Substitutions in a minibinder against a bacterial DUF2442 domain-containing protein

The starting design is a 68-residue minibinder with three helices: GPKPYSDEEVEKIIKAIKEIFKEGKIGLSRVEVLEKMQEEFGIDVKKLPELVLSIWDIYRNYEYRQLP

Its target is a bacterial DUF2442 domain-containing protein: MGNELKKYFANPRKIKEVKPLENYILLITFDNGEKRKYSMKNELKGVFNILKDEEKFCSVFINEVGNVAWNIDDNIDSSVHWGNQIDLCKDMLYMESVPVSL

Co-folded model of the target and the binder:
């Protein structure tokens, strides 16, 4: 992991856009124009178990730190209660996603 | 945007984060991580706040994926 991180952080990426697709797939556009897919299918456990609800999964957004995120309880203001938000690291998403069309 | 990060900066932060995890402190807030990095590991968090938090988030996400 350490050598992989050093290589990645020589030119790190930021997420420009995220779209939910069918079958718990995220379509992610990065700041350099790359489009990549990340499957949540095997990640819907623990803190991410709530994403089994497709409506919740589709409510994905890019949060204040640039990560892909979801609110746990829509009645709680996540800008005040950060514990009401689960997120996926933007850098992990780049390193583990697969290119869509190249 | 910010300049690319050197191998030395990345490695120093990785080592510090691994020490925090050895202490069992995976649940620190982002603010607490930055404070601990500065106070205990001598990392200039005003210069490198985004790198520190990015590496923290990567390791935290992998740790959560290992939980049942």
């Amino acid at each position: 992991m350490g050598n992989e991180l050093k290589k990645y952080f020589a030119n790190p990426r930021k997420i420009k856009e995220v779209k939910p697709l069918e079958n718990y797939i995220l379509l992610i556009t990065f700041d350099n124009g790359e489009k990549r897919k990340y499957s949540m299918k095997n990640e819907l456990k623990g803190v991410f178990n709530i994403l089994k609800d497709e409506e919740k999964f589709c409510s994905v957004f890019i949060n204040e730190v640039g990560n892909v995120a979801w609110n746990i309880d829509d009645n709680i203001d996540s800008s005040v209660h950060w514990g009401n938000q689960i997120d996926l690291c933007k850098d992990m998403l780049y390193m583990e996603s697969v290119p869509v069309s190249l | 945007g910010p300049k690319p990060y050197s191998d030395e900066e990345v490695e120093k932060i990785i080592k510090a984060i691994k020490e925090i995890f050895k202490e069992g402190k995976i649940g620190l807030s982002r603010v607490e991580v930055l404070e601990k990095m500065q106070e205990e590991f001598g990392i200039d968090v005003k210069k490198l706040p985004e790198l520190v938090l990015s590496i923290w988030d990567i390791y935290r996400n992998y740790e959560y994926r290992q939980l049942p």

All structures and binding effects here are predictions from a model, not experimental findings.

The binder sits mainly on its third helix. There, Leu51, Ser54, Ile55 and Ile58 gather around target Phe9, and Ile58 extends across a largely hydrophobic patch that includes target Leu5 and Met95. From the first helix, Val10 and Ile14 meet target Leu5, while Tyr5 in the preceding loop lies against target Phe9 and Pro12. Salt bridges join binder Glu11 to target Lys6, binder Arg30 and Arg60 to target Asp87, and binder Arg65 to target Glu43 and Glu96. Each step modifies the best design so far, called the parent.

1. For binding to the target, S54Y/R60Q is predicted to be severely detrimental. In the parent, Ser54 touches target Phe9 and hydrogen-bonds to Lys90 and Asp91, while binder Arg60 pairs with target Asp87. The variant cannot be placed reliably. Tyrosine may be too bulky for the serine's site, though the two substitutions are not separated. The parent stays.

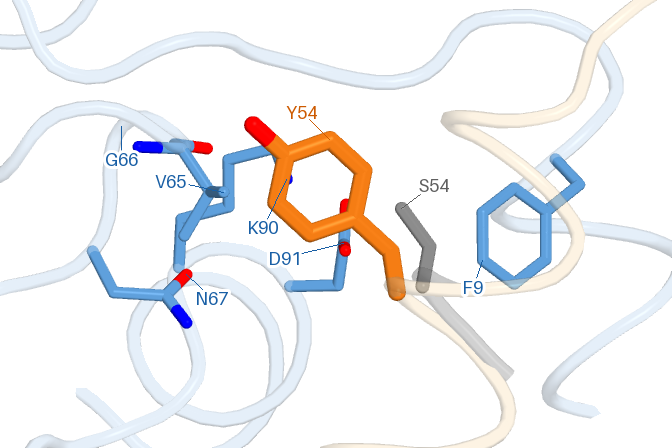
S54Y on the parent's pose near target Phe9, Lys90 and Asp91, with the old side chain gray, the new one orange and target residues blue. Throughout, dashed lines are the polar contacts of just the one model drawn; the discussion ignores those that don't recur across predictions.

2. Predicted binding strength for the Y5V/N61R variant seems far lower than for the parent, which is kept. The binder gives up the Tyr5 ring beside target Phe9 and Pro12, and the Asn61 amide that bonds to the backbone of target Cys89. No dependable arrangement emerges to show which change matters.

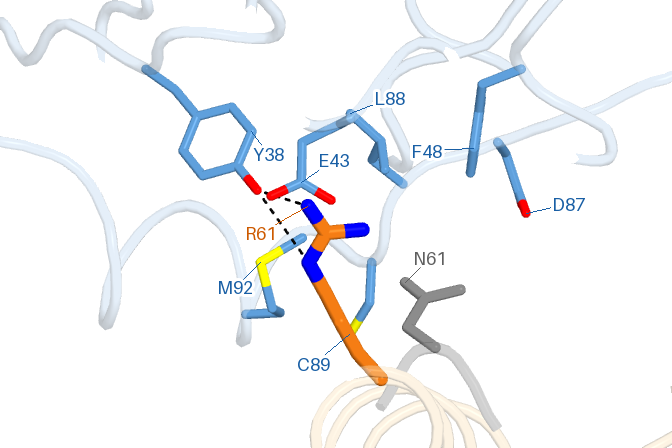
N61R among target residues including Tyr38, Glu43, Cys89 and Met92.

3. If P4G goes ahead, the parent is expected to be the better binder, so it stays. Pro4 rests against target Ala10, whereas glycine finds no lasting contact. Binder Tyr5 also leaves target Phe9 and binder Val10 leaves target Leu5, perhaps because the loop is more flexible.

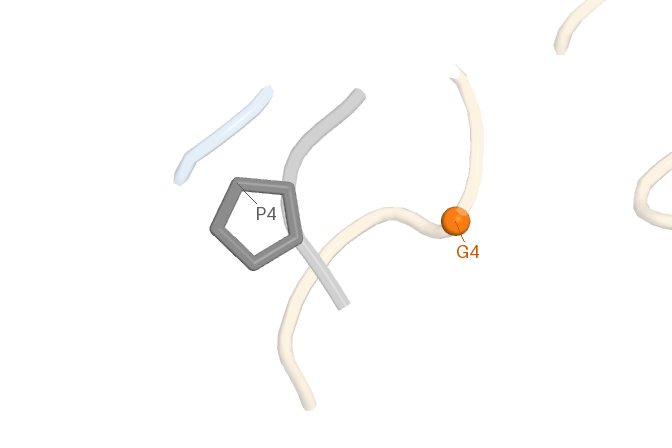
P4G with the parent laid onto the new pose and no target residue near enough to draw.

4. With I14L/Y62K, the design likely ranks alongside the parent in modelled binding. Leu14 preserves the contact with target Leu5. Lys62 still reaches target Met1 but lacks the tyrosine's contacts with Met92 and Glu96. A new backbone hydrogen bond from binder Pro68 to target Gly46 may compensate. Neither substitution is kept.

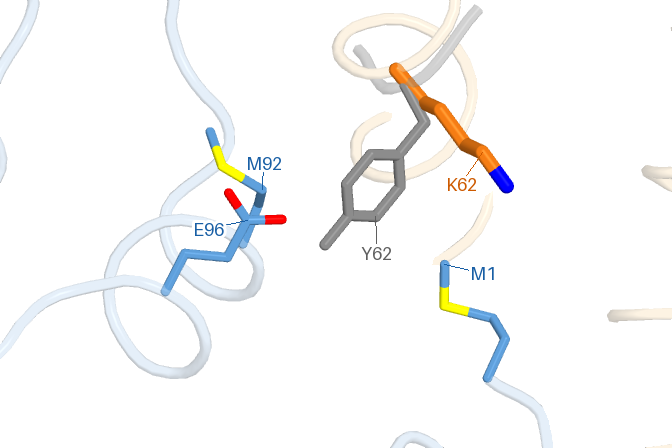
Y62K beside target Met1, Met92 and Glu96.

5. The computed affinity conferred by D57E exceeds that of the parent. The longer acid stays against target Cys89 but drops the hydrogen bond to Asn67. Elsewhere, binder Glu50 pairs with target Lys90, and binder Ser54 and Ile58 gain packing against target Asp91 and Met92, respectively. These gains may outweigh losses that include salt bridges from binder Arg60 and Arg65. D57E is carried forward.

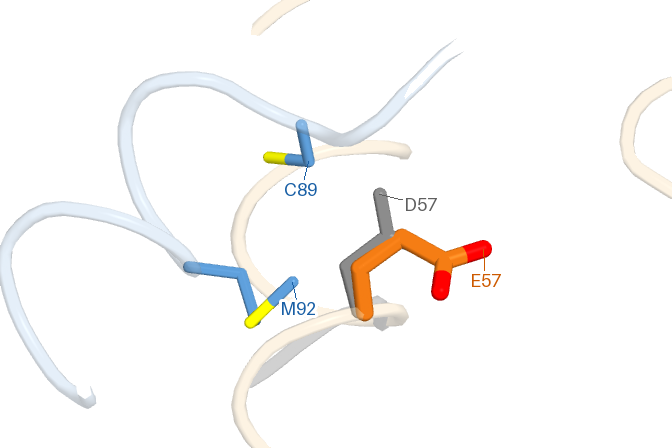
D57E near target Cys89 and Met92, with the parent laid onto the new pose.

6. In simulations of the complex, the N61R/Y62R variant is predicted to bind more favorably than the parent, which it replaces. Beforehand, Asn61 contacts target Met92 and Glu96, and binder Tyr62 meets only target Met1. Arg61 keeps target Met92, forms a salt bridge with Glu43 and hydrogen-bonds to Tyr38. Arg62 keeps target Met1 and pairs with Glu4 and Glu96. Long cations appear to suit this acidic rim, which casts suspicion on Y5V in step 2, although the parent there differs.

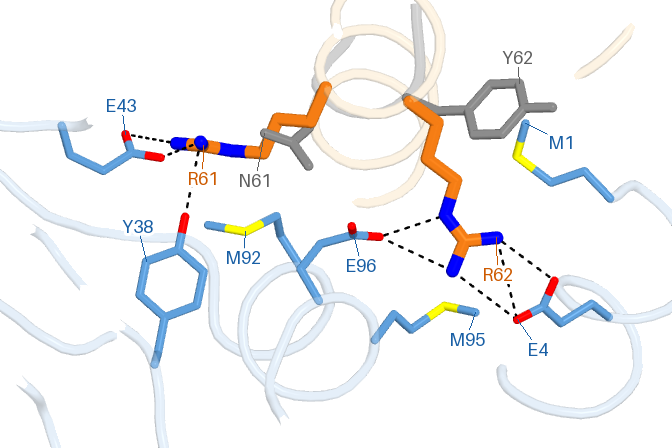
N61R/Y62R with target Met1, Glu4, Tyr38, Glu43, Met92, Met95 and Glu96.

7. For binding to the target, K3E is predicted to be neutral. Lys3 only grazes target Ala10, and the glutamate only grazes target Pro12, so charge probably matters little at this loop position. The parent is unchanged.

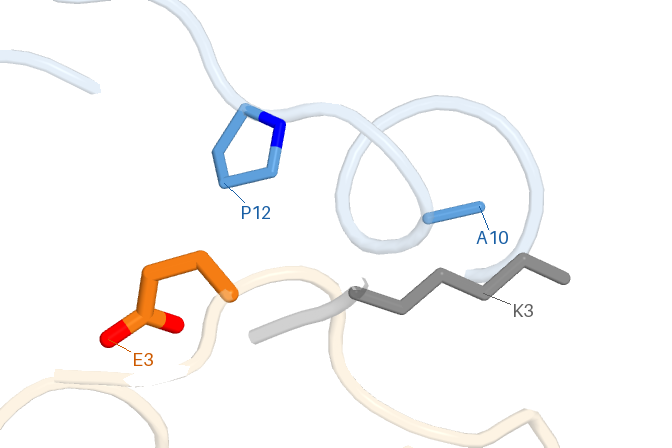
K3E near target Ala10 and Pro12.

8. Modelled binding strength for the P4G/I14E variant seems higher than for the parent, and both substitutions are kept. Glu14 retains the isoleucine's contact with target Leu5 and adds a hydrogen bond to the backbone of Gly2. Gly4 only brushes target Pro12, where the proline rested, while binder Tyr5 gains a backbone hydrogen bond with target Phe9. Since P4G alone fares worse in step 3, the benefit may come from Glu14 or from the changed context.

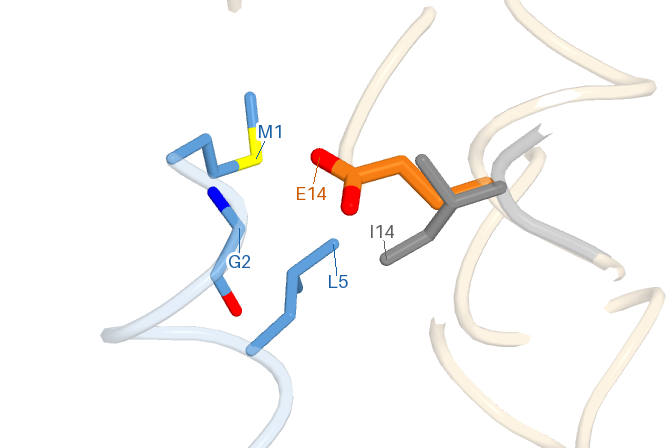
I14E beside target Met1, Gly2 and Leu5.

9. If K18E/R61K goes ahead, the parent is expected to be much the better binder. Position 18 has no stable target contact in either form, and Lys61 preserves the salt bridge to target Glu43, so the local contacts do not explain the drop. Farther away, binder Tyr5 loses target Phe9 and binder Val10 loses target Leu5. The pair is discarded.

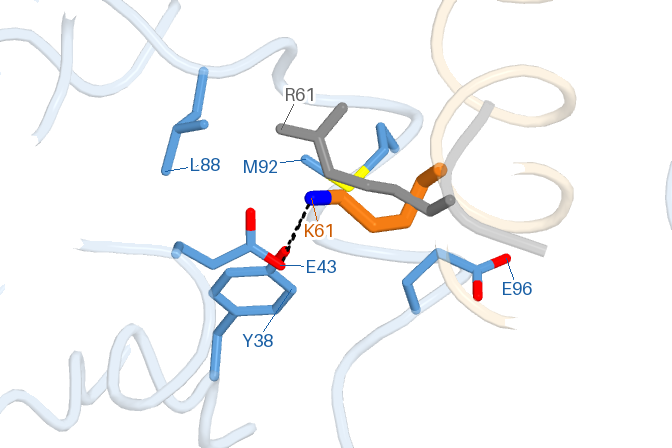
R61K among target Tyr38, Glu43, Leu88, Met92 and Glu96.

10. With E14K/E63F, the design likely ranks far below the parent in predicted binding and is dropped. Binder Glu14 bonds to the backbone of target Gly2, whereas binder Glu63 only skims target Met1. The variant has no trustworthy placement. Lysine may be unwelcome at the start of a target helix, where backbone amides favor negative charge, but Phe63 could also contribute.

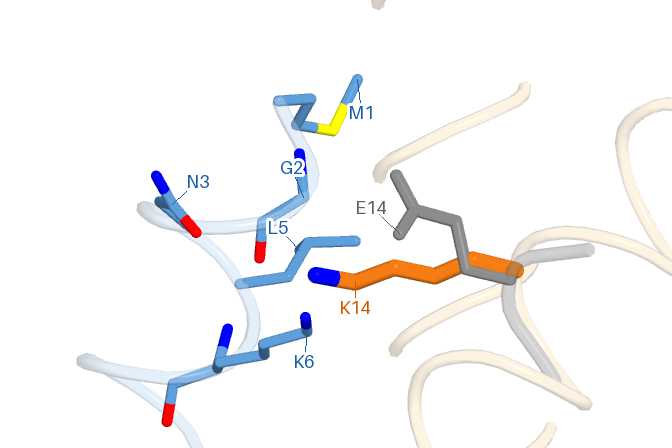
E14K on the parent's pose near target Met1, Gly2, Asn3, Leu5 and Lys6.

11. The computed affinity conferred by E57P trails that of the parent by a wide margin. Glu57 lies against target Cys89 and Met92, and with proline the model finds no convincing complex. Proline lacks a backbone amide hydrogen and probably distorts the main binding helix. Glu57 stays.

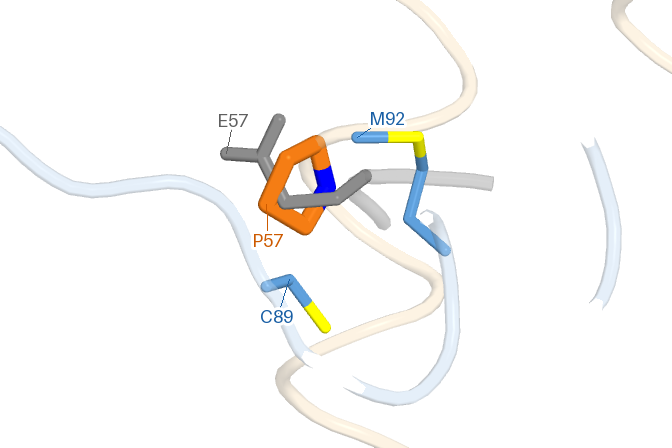
E57P on the parent's pose beside target Cys89 and Met92.

12. In simulations, the G1A/E57Y variant is predicted to bind far less favorably than the parent and is set aside. Binder residue 1 makes no persistent contact either way, and Tyr57 still meets target Cys89 and Met92. However, binder Tyr5 and Val10 lose target Phe9 and Leu5, respectively. The bulky ring may alter how the binder sits, though the contacts give no direct cause.

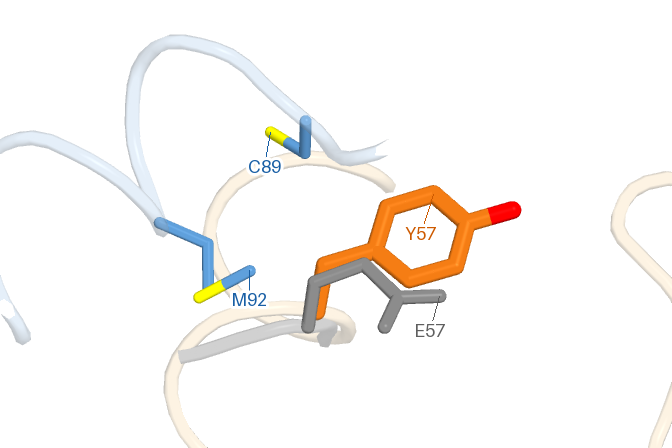
E57Y beside target Cys89 and Met92.

13. For binding to the target, V10F/Y59L is predicted to be detrimental. Val10 fits against target Leu5, Lys6 and Phe9, but the phenylalanine reaches only Met1. Leu59 exchanges the tyrosine's contact with target Met1 for a glancing one with Leu5, and binder Tyr5 comes away from target Phe9. A ring may be too large for the valine's niche. The parent stays.

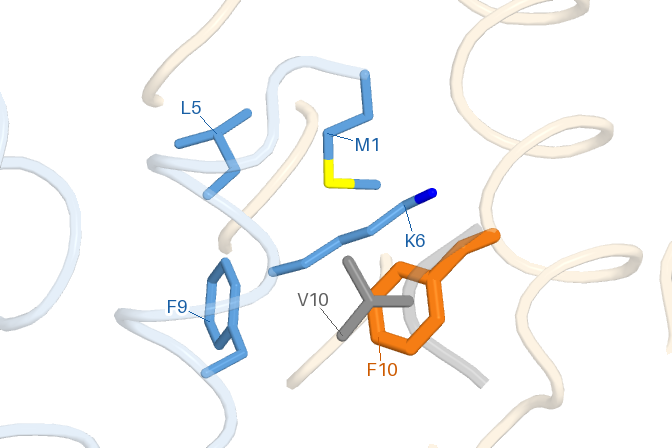
V10F with target Met1, Leu5, Lys6 and Phe9.

14. Predicted binding strength for the S54V/I58A variant seems far lower than for the parent, which is retained. Valine cannot reproduce the serine's hydrogen bond to target Asp91, and alanine is probably too short for the patch around target Leu5, Phe9, Met92 and Met95 that the isoleucine covers. No reliable complex results, and either loss could be responsible.

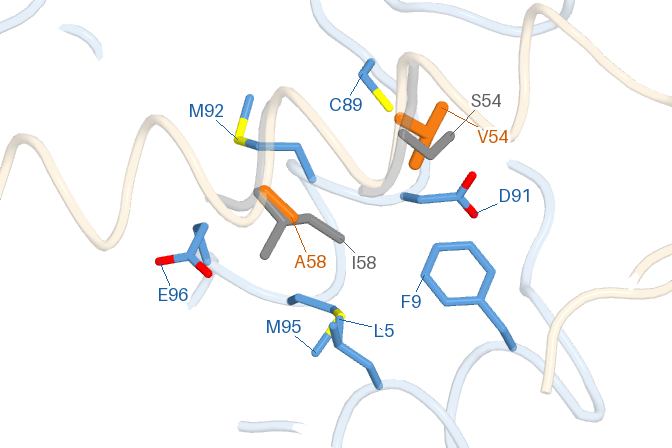
S54V/I58A on the parent's pose near target Leu5, Phe9, Asp91, Met92 and Met95.

15. If E50N/L51K goes ahead, the parent is expected to be the better binder by far. Asn50 gives up only a marginal contact with target Lys90. Lys51 still lies against target Phe9, but binder Tyr5 loses its hold on that residue. A charge replacing leucine beside the aromatic ring is a plausible cause, though it is not tested alone. Neither substitution is kept.

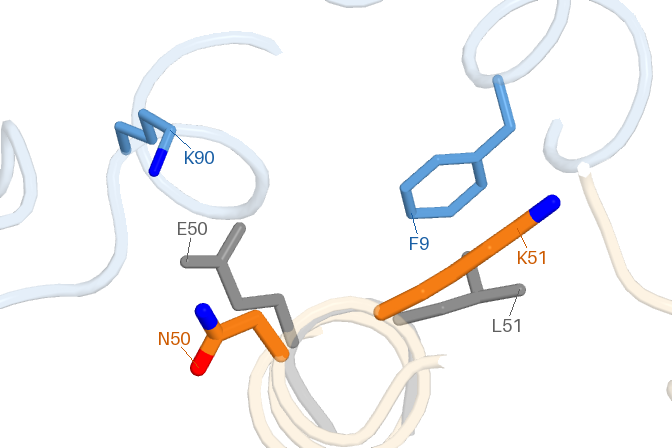
E50N/L51K near target Phe9 and Lys90.

16. With E9D/I13V, the design likely ranks above the parent in modelled binding, and it becomes the new parent. Neither first-helix position engages the target steadily before or after, and binder Ile58 loses its contact with target Asp91. The contacts do not explain the gain.

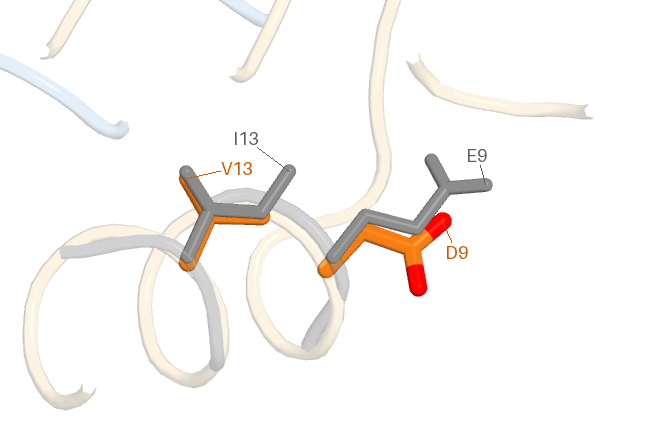
E9D/I13V, with no target residue near enough to draw.

17. The computed affinity conferred by L51I/S54D falls far short of the parent's. Ile51 keeps target Phe9. Asp54, however, loses the serine's contact with that ring and its hydrogen bond to target Asp91, turning to Asn67 and Cys89. The binder shifts, and its Glu57 leaves target Cys89. Repulsion between the new carboxylate and nearby target Asp91 is a likely reason. The pair is rejected.

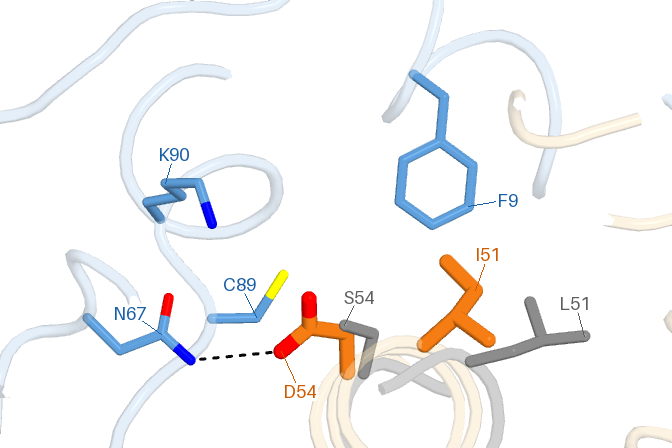
L51I/S54D with target Phe9, Asn67, Cys89 and Lys90, the parent laid onto the new pose.

18. In simulations, the E14L variant is expected to bind about as favorably as the parent. Leucine forfeits the hydrogen bond to target Gly2 but still covers Leu5. That bond therefore appears dispensable, perhaps offset by hydrophobic contact, and is an uncertain explanation for step 8. Glu14 stays.

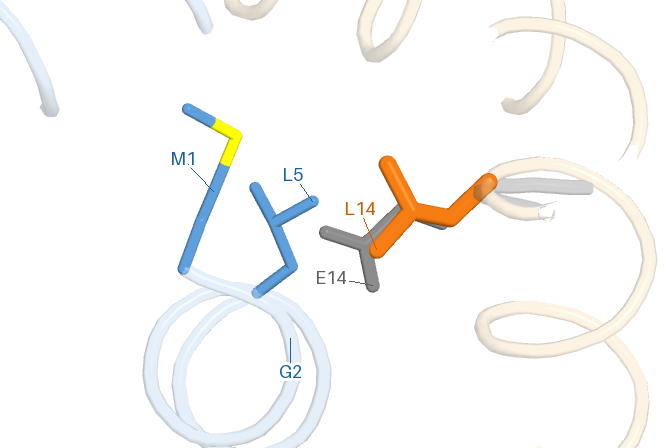
E14L beside target Met1, Gly2 and Leu5.

19. For binding to the target, E63Y is predicted to be neutral and is not adopted. Glu63 touches target Met1, whereas the tyrosine has no regular partner. Binder Arg61 meanwhile gains a hydrogen bond to target Tyr38. Position 63 seems peripheral.

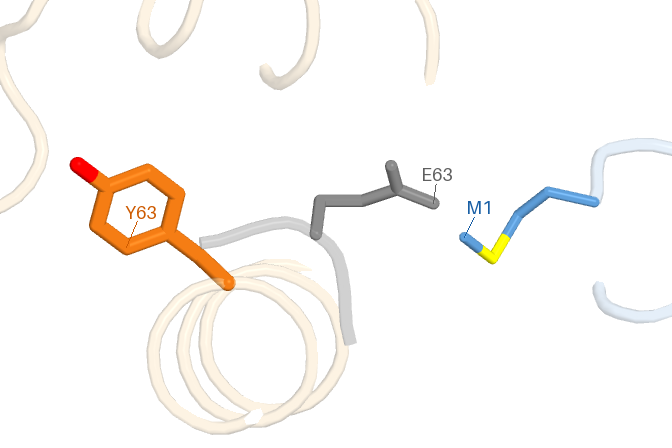
E63Y near target Met1.

The best design comes from step 16, carries P4G/E9D/I13V/I14E/D57E/N61R/Y62R, and is predicted to bind far better than the start, with a confidently modelled interface: GPKGYSDEDVEKVEKAIKEIFKEGKIGLSRVEVLEKMQEEFGIDVKKLPELVLSIWEIYRRREYRQLP

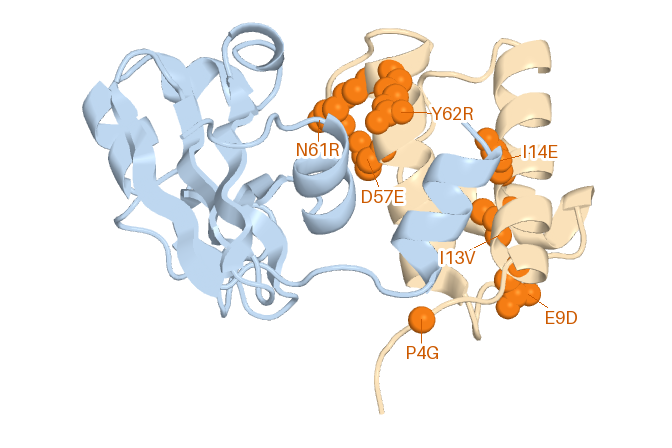
The whole final complex, with the target pale blue, the binder pale orange and side chains that differ from the start as orange spheres.

The predictions favor a binder that covers target Leu5, Phe9, Met92 and Met95 with aliphatic side chains, here Val10, Leu51, Ile55 and Ile58. Binder Tyr5 adds packing and a backbone hydrogen bond at target Phe9, contacts that many poorer variants lose. Position 54 appears to need a small, neutral hydrogen-bond donor such as serine facing target Asp91.

Around that core, the predictions favor glutamate at 57 against target Cys89 and Met92, and arginines together at 61 and 62 facing target Glu43, Glu4 and Glu96. Binder Glu11 and Arg30 supply further salt bridges to target Lys6 and Asp87, and position 14 accepts glutamate or leucine over target Leu5. Proline at 57 is the clearest thing to avoid. On the less certain evidence of paired substitutions, the predictions also disfavor aromatic bulk at 10, 54 or 57, an acid at 54, lysine at 14 or 51, and smaller side chains at 5 or 58.